The target is an LTXXQ motif family protein from Mesorhizobium soli.

Target sequence: MEITMLRAAIVGVTALLISSSTLAYAQTAAPTDAQGASNDWKELTDVRIDLIKAALQLTPEQQKLWPAVESAIRARAEVRRDRIENLQKMRSDQPDFFDILRNRANNMAQRANGLKQYADAWEPLYKTLDDKQKARLRFVAMLAAHEAREWIAEEGGGE

Starting binder sequence: DDEREELIAEIERFMEKLKEEQKEGPDFMDEDMQLFLDVMDKALKIFRDRLKKNPDSEVIVEVGKSYLAIFKKLFKRIVEKVAKKKEEDDDD

Modelled complex:
């Protein structure tokens, strides 16, 4: 039960911030301003990391384990950004069936590796969390899932 | 610019409401509600500080508005649950 709630919490927060940054990026990104778009993604990722850390209220000993978790959160944000850029490129390149098949295989492999790295980074910290810290993480996940549903409904799905 | 300043002011007013509820309601708030109010307060501080620090960022304005709207809805639910618990205690 706690593992299911932790998975929901982590996925929900990630999906929420990715959805918000995708929406904001699509509205504000200029075709030639790659530096501005990169700064937006970095700022949104930093906000997401700050929110998770603030919710957890880590002890000084637990803070030693946080850099690995932060790195994993950033790595997942980078994978999401790269996938969006690849999707946009595929639309303009009009790829054939074998290009689509290879791209799908690459995305699946990248996701699998990312999940392993994410789990490896989170597990040492999670094992040290007390029940109150786990409850805070669950609330962050529920908050993120609630916003993600409302953003999708208001937007009509984006892309 | 005016939109950003209005959002900062609204965030600060909402943080005051959170603090008032935390002072008056601890007997009728379970531990989860208190934790959630604390998380909202910490998140609002992060948005306020970034709005002040990065005056040209439209993305922080949009994300801040989204989170503030969600927090207001959740705060309303907390206040309603606290009022319901007060009513139940009056019946006992």
């Amino acid at each position: 039960m706690e593992i299911t709630m932790l998975r929901a919490a982590i996925v929900g927060v990630t999906a929420l911030l990715i959805s918000s940054s995708t929406l904001a990026y699509a509205q504000t990104a200029a075709p030639t301003d790659a530096q501005g778009a990169s700064n937006d993604w970095k700022e949104l990722t930093d906000v997401r990391i700050d929110l998770i850390k603030a919710a957890l209220q880590l002890t000084p000993e637990q803070q030693k384990l946080w850099p690995a978790v932060e790195s994993a959160i950033r790595a997942r944000a980078e994978v999401r950004r790269d996938r969006i850029e690849n999707l946009q490129k595929m639309r303009s390149d009009q790829p054939d069936f074998f290009d689509i098949l290879r791209n799908r295989a690459n995305n699946m492999a990248q996701r699998a590796n990312g999940l392993k790295q994410y789990a490896d980074a989170w597990e040492p910290l999670y094992k040290t969390l007390d029940d109150k810290q786990k409850a805070r993480l669950r609330f962050v996940a529920m908050l993120a899932a609630h916003e993600a549903r409302e953003w999708i409904a208001e937007e009509g799905g984006g892309e | 610019d005016d939109e950003r300043e209005e959002l900062i002011a609204e965030i600060e007013r909402f943080m005051e409401k959170l603090k008032e509820e935390q002072k008056e309601g601890p007997d009728f708030m379970d531990e989860d509600m208190q934790l959630f109010l604390d998380v909202m307060d910490k998140a609002l501080k992060i948005f306020r500080d970034r709005l002040k620090k990065n005056p040209d960022s439209e993305v922080i304005v949009e994300v801040g508005k989204s989170y503030l709207a969600i927090f207001k809805k959740l705060f309303k639910r907390i206040v309603e649950k606290v009022a319901k618990k007060k009513e139940e205690d009056d019946d006992d």

All structures and outcomes here are computed predictions, and none has been tested by experiment.

Q: The reference, meaning the best design so far, is initially the starting binder. Its Arg50, in helix 2, lies against target Asp46 and Val47 and forms a salt bridge with target Asp50. How does the replacement R50M fare?

A: It is far inferior by the score, and the reference stands. The complex can no longer be modelled with confidence. Methionine is long and flexible but cannot pair with a carboxylate, so the likely cost is leaving target Asp50 without a polar partner.

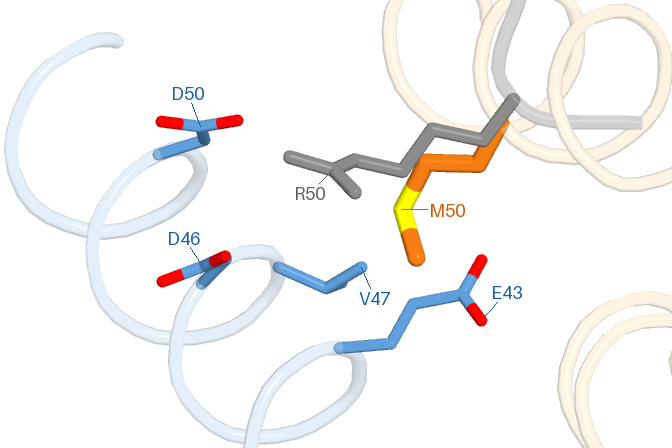
R50M laid onto the earlier pose near target Glu43, Asp46, Val47 and Asp50, with the old side chain gray, the new one orange and target residues blue. Dashes in these pictures mark polar contacts in a single prediction; only those that persist from model to model count as bonds in the text.

Q: Binder Val39, also in helix 2, rests against target Ala55 and Arg136. What does V39H do?

A: The replacement is predicted to be strongly deleterious and is dropped. No reliable binding arrangement emerges. A bulkier, polar ring probably fits poorly in a space that suits a compact hydrocarbon side chain.

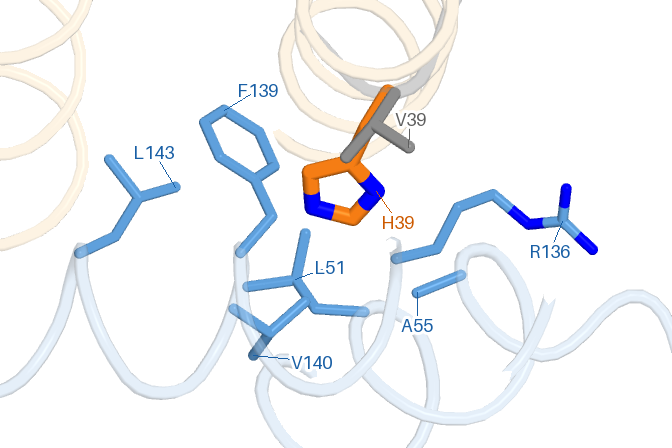
V39H with target Leu51, Ala55, Arg136, Phe139, Val140 and Leu143.

Q: In helix 3, binder Leu74 only grazes target Leu143. What follows from L74M?

A: The change is predicted to be neutral, so leucine stays. Met74 reaches target Phe139, but one hydrophobic side chain seems to serve about as well as the other here.

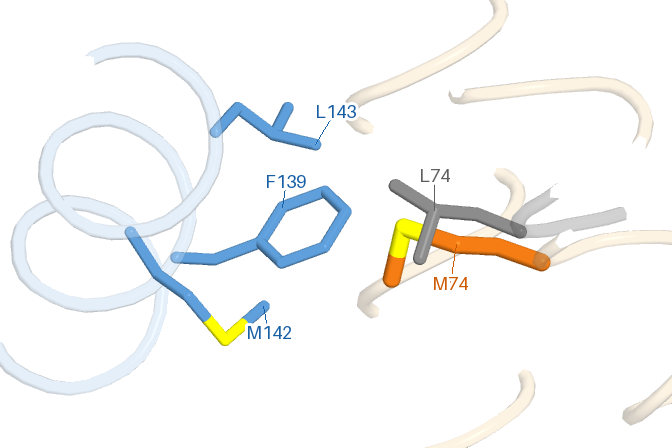
L74M with target Phe139, Met142 and Leu143.

Q: Binder Val59, early in helix 3, touches target Asp40 and Leu44. How does V59F compare?

A: The two are about level by the score, and valine is kept. Phe59 meets the same partners, while target Glu43 loses its hydrogen bond with binder Asn54 and its contact with binder Ile60. The ring appears to be accommodated without adding anything useful.

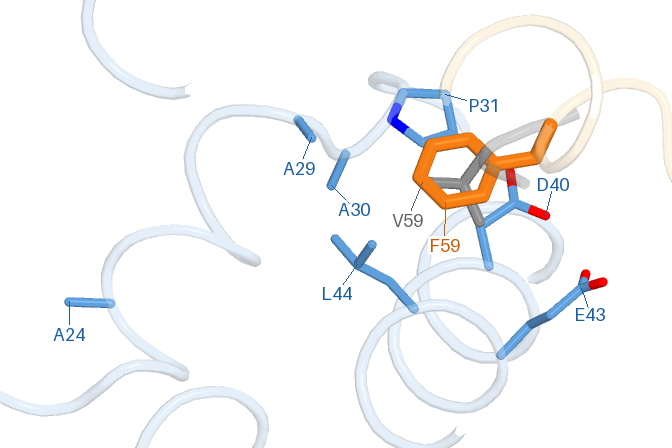
V59F with nearby target residues, including Pro31, Asp40, Glu43 and Leu44.

Q: Binder Arg77, further along helix 3, has no consistent contact with the target. What happens with R77Y?

A: This round is predicted to be neutral and leaves the reference unchanged. Tyrosine finds no lasting partner either, which probably explains why trading a charge for a ring matters so little.

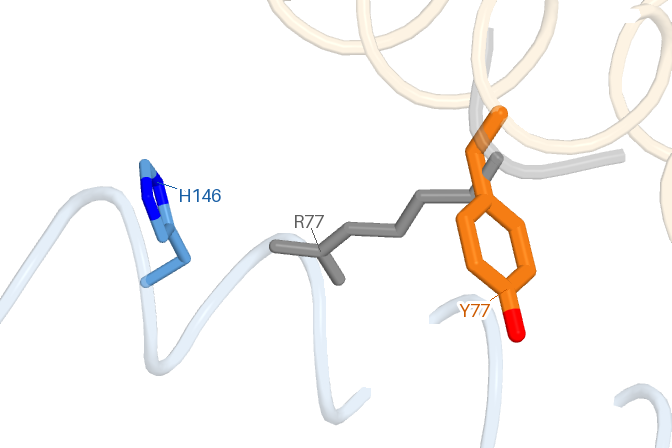
R77Y with target His146.

Q: Binder Val39 still sits against target Ala55 and Arg136. What is the effect of V39G?

A: Glycine is inferior by the score and is discarded. The placement of the binder becomes uncertain. Removing the side chain presumably leaves a gap and makes the helix less stable. Together with the histidine result, this suggests that the site prefers a modest hydrophobic group.

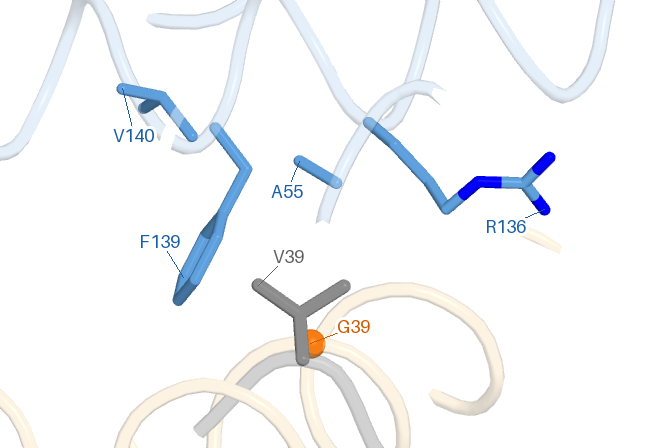
V39G with target Ala55, Arg136, Phe139 and Val140.

Q: Binder Ser66, in helix 3, makes a hydrogen bond to target Glu147. How does S66R turn out?

A: It is predicted to be beneficial and becomes the reference. Arg66 lies against target Trp151, although the serine's hydrogen bond is gone and binder Tyr67 loses contact with target Leu51. Arginine's long chain and flat, charged tip are well suited to an aromatic ring, and the acidic surroundings may also favor a positive charge.

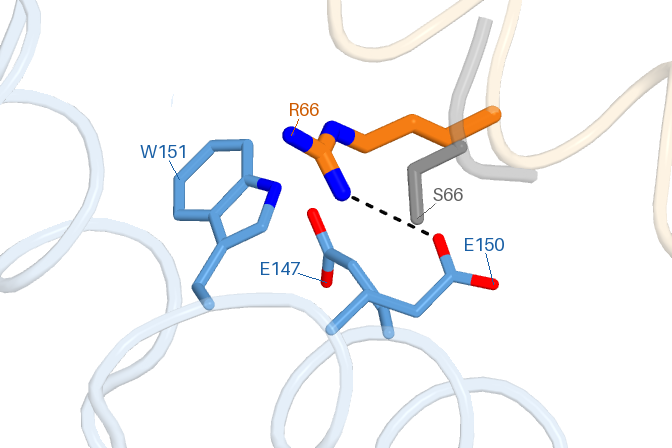
S66R with target Glu147, Glu150 and Trp151.

Q: In this reference, binder Val63 in helix 3 only brushes target Leu44, Glu147 and Trp151. What comes of V63M?

A: Methionine is superior by the score and is carried forward alongside Arg66. It settles against target Leu44, Val47 and Arg48. Binder Tyr67 regains target Leu51, while binder Arg50 loses its contact with target Asp46. The longer, flexible side chain probably fills space that valine could not reach.

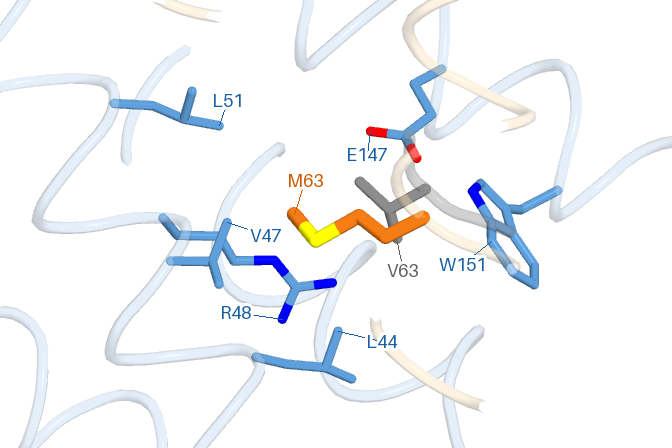
V63M with target Leu44, Val47, Arg48, Leu51, Glu147 and Trp151.

Q: Binder Val61 is in the same helix and makes no regular contact with the target. What does V61F do?

A: The predicted effect is neutral, and valine remains. Phenylalanine does not engage the target either. Side chains two positions apart point to roughly opposite sides of a helix, so being near an interface residue in sequence need not mean sharing its partners.

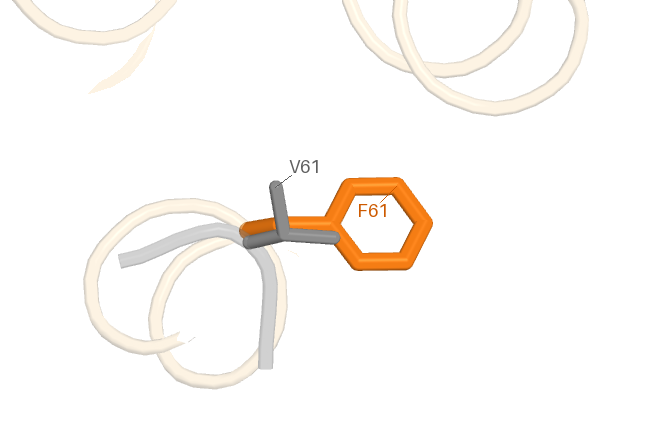
V61F, with no target residue close enough to be drawn.

Q: Binder Lys42, in helix 2, leans on target Ala54 and Gln57. How does K42G fare?

A: It is roughly equal by the score, so lysine is retained. Gly42 has no persistent target contact, and binder Val39 loses touch with target Ala55. These contacts apparently contribute little, or their loss is offset in some way the contacts do not show.

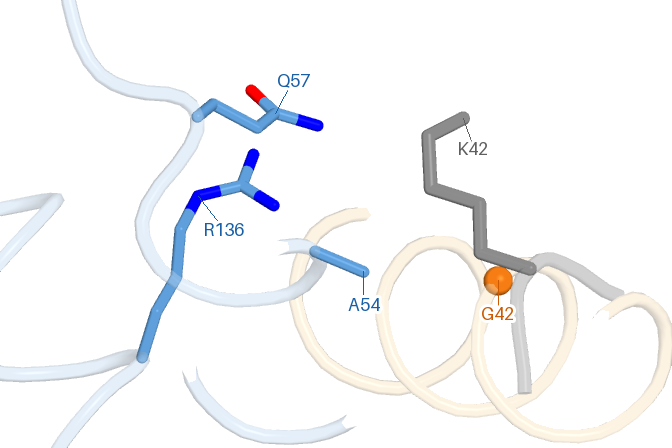
K42G with target Ala54, Gln57 and Arg136.

Q: Binder Phe36, in helix 2, sits against target Phe139. What is the result of F36Q?

A: The replacement is predicted to be beneficial, and Gln36 joins Met63 and Arg66 in the reference. Glutamine touches the same target ring and gains no new partner, so the contacts do not explain the improvement. One possibility is that a polar tip better suits a partly exposed position.

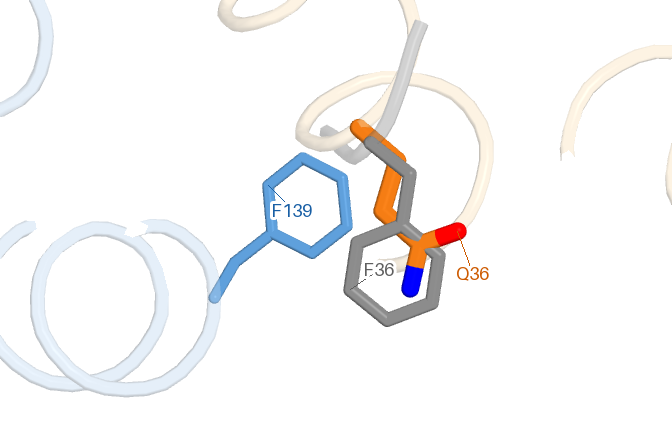
F36Q with target Phe139.

Q: Binder Gln36 now provides the contact with target Phe139. How does Q36L compare?

A: Leucine is inferior by the score, and glutamine stays. Leu36 keeps the contact with Phe139 and adds one with Leu6, near the target's N-terminus, so an extra contact is no guarantee of a gain. Both hydrophobic residues tried here trail glutamine, which fits a preference for polarity without proving it.

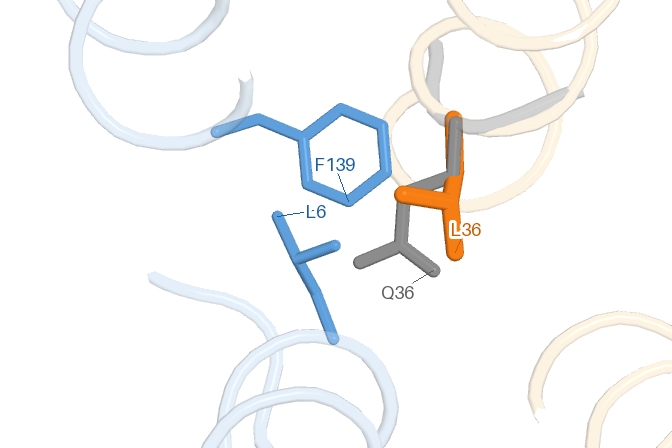
Q36L with target Leu6 and Phe139, the old binder laid onto the new pose.

Q: Binder Ala83, late in helix 3, has no stable contact with the target. What follows from A83L?

A: It is predicted to be neutral and is not adopted. Leu83 also stays clear of the target. Elsewhere, binder Glu31 forms a salt bridge with target Lys132, as it does in the starting design, but without evident benefit.

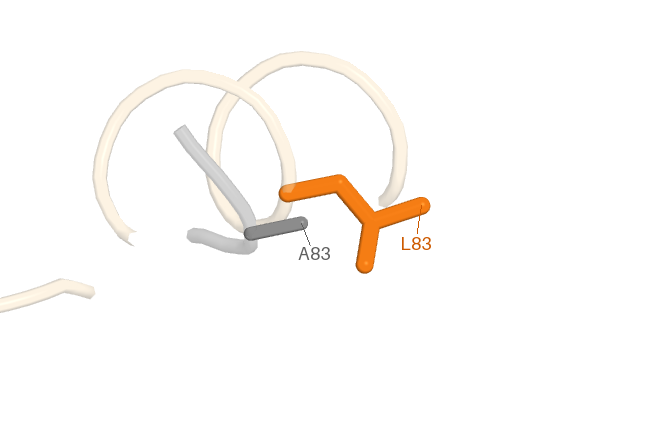
A83L, with no target residue close enough to be drawn.

Q: Binder Glu10, in helix 1, has no regular partner on the target. What does the charge reversal E10K do?

A: The design is neither superior nor inferior by the score, and the reference holds. Lys10 makes no sustained contact either, so its charge is probably too remote to matter.

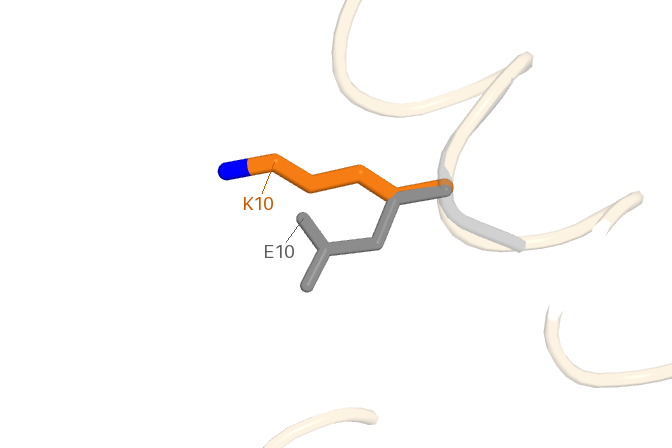
E10K, the old binder laid onto the new pose, with no target residue close enough to be drawn.

Q: Binder Gly25, also in helix 1, makes no lasting contact with the target. What happens with G25F?

A: A neutral effect is predicted, and glycine is kept. Phe25 does not engage the target, although binder Glu31 pairs with target Lys132 and binder Leu35 gains contact with target Phe139. These indirect changes seem too minor to shift the outcome.

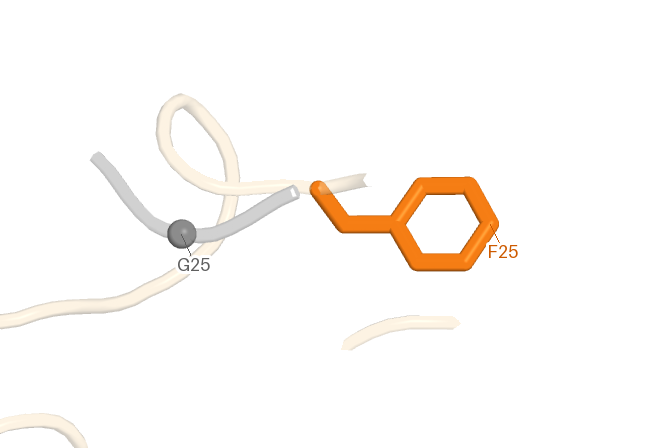
G25F, the old binder laid onto the new pose, with no target residue close enough to be drawn.

Q: Binder Glu58, near the start of helix 3, has no consistent target contact. How does E58K fare?

A: It is on a par with the reference by the score and is left out. Although this end of the helix meets target Asp40 and Glu43, Lys58 forms no lasting pair with either. A complementary charge presumably needs to point toward its partner to help.

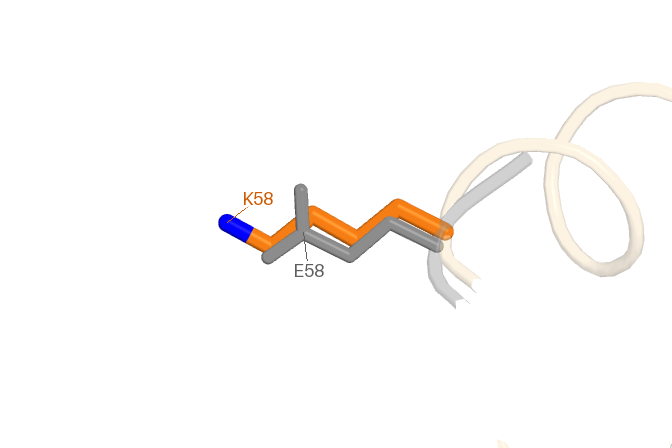
E58K, with no target residue close enough to be drawn.

Q: In the current reference, binder Arg50 touches target Asp46 and Val47 and forms its salt bridge with target Asp50. What is the effect of R50H?

A: The replacement is predicted to be neutral, so arginine stays. His50 keeps both contacts and makes a hydrogen bond to Asp50 in place of the salt bridge. Binder Ile46 gains target Ala54, while binder Lys42 comes close to the similarly charged target Arg136. A polar partner for Asp50 may be enough, which methionine could not supply, although methionine was tried in an earlier design.

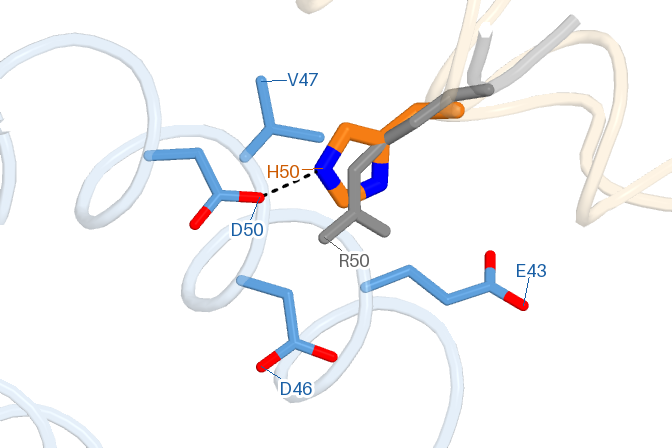
R50H with target Glu43, Asp46, Val47 and Asp50.

The best design overall carries F36Q, V63M and S66R. It is far superior to the start by the score, and its interface is predicted with confidence.

Final binder sequence: DDEREELIAEIERFMEKLKEEQKEGPDFMDEDMQLQLDVMDKALKIFRDRLKKNPDSEVIVEMGKRYLAIFKKLFKRIVEKVAKKKEEDDDD

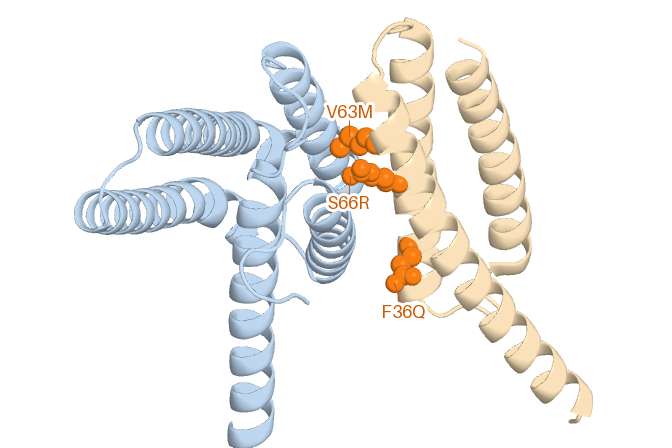
The whole final complex, with the target pale blue, the binder pale orange and the side chains that differ from the start as orange spheres.

The predictions favor a binder that lays two helices across this target's helical surface, with hydrophobic side chains in the middle and polar ones around them. Binder Ile46, Phe47, Tyr67 and Phe71 cover target Val47, Leu51 and Leu143, and binder Asp38 pairs with target Arg136. These positions were never varied, so their importance is inferred from the model alone.

Among the tested positions, binder residue 39 does best with a compact hydrophobic side chain such as valine, against target Ala55, Arg136 and Phe139. Position 50 appears to need a polar partner for target Asp50, with arginine and histidine about equal. Position 63 favors methionine's reach toward target Leu44, Val47 and Arg48. Position 66 favors arginine, which in the final model lies against target Trp151 and makes a hydrogen bond to the backbone of target Glu150. Beside target Phe139, position 36 favors glutamine.

The predictions argue against histidine or glycine at binder position 39, methionine at 50, and leucine or phenylalanine at 36. They show little to gain from the replacements tried at 42, 59 and 74, or from adding bulk or reversing charge where a side chain does not reach the target.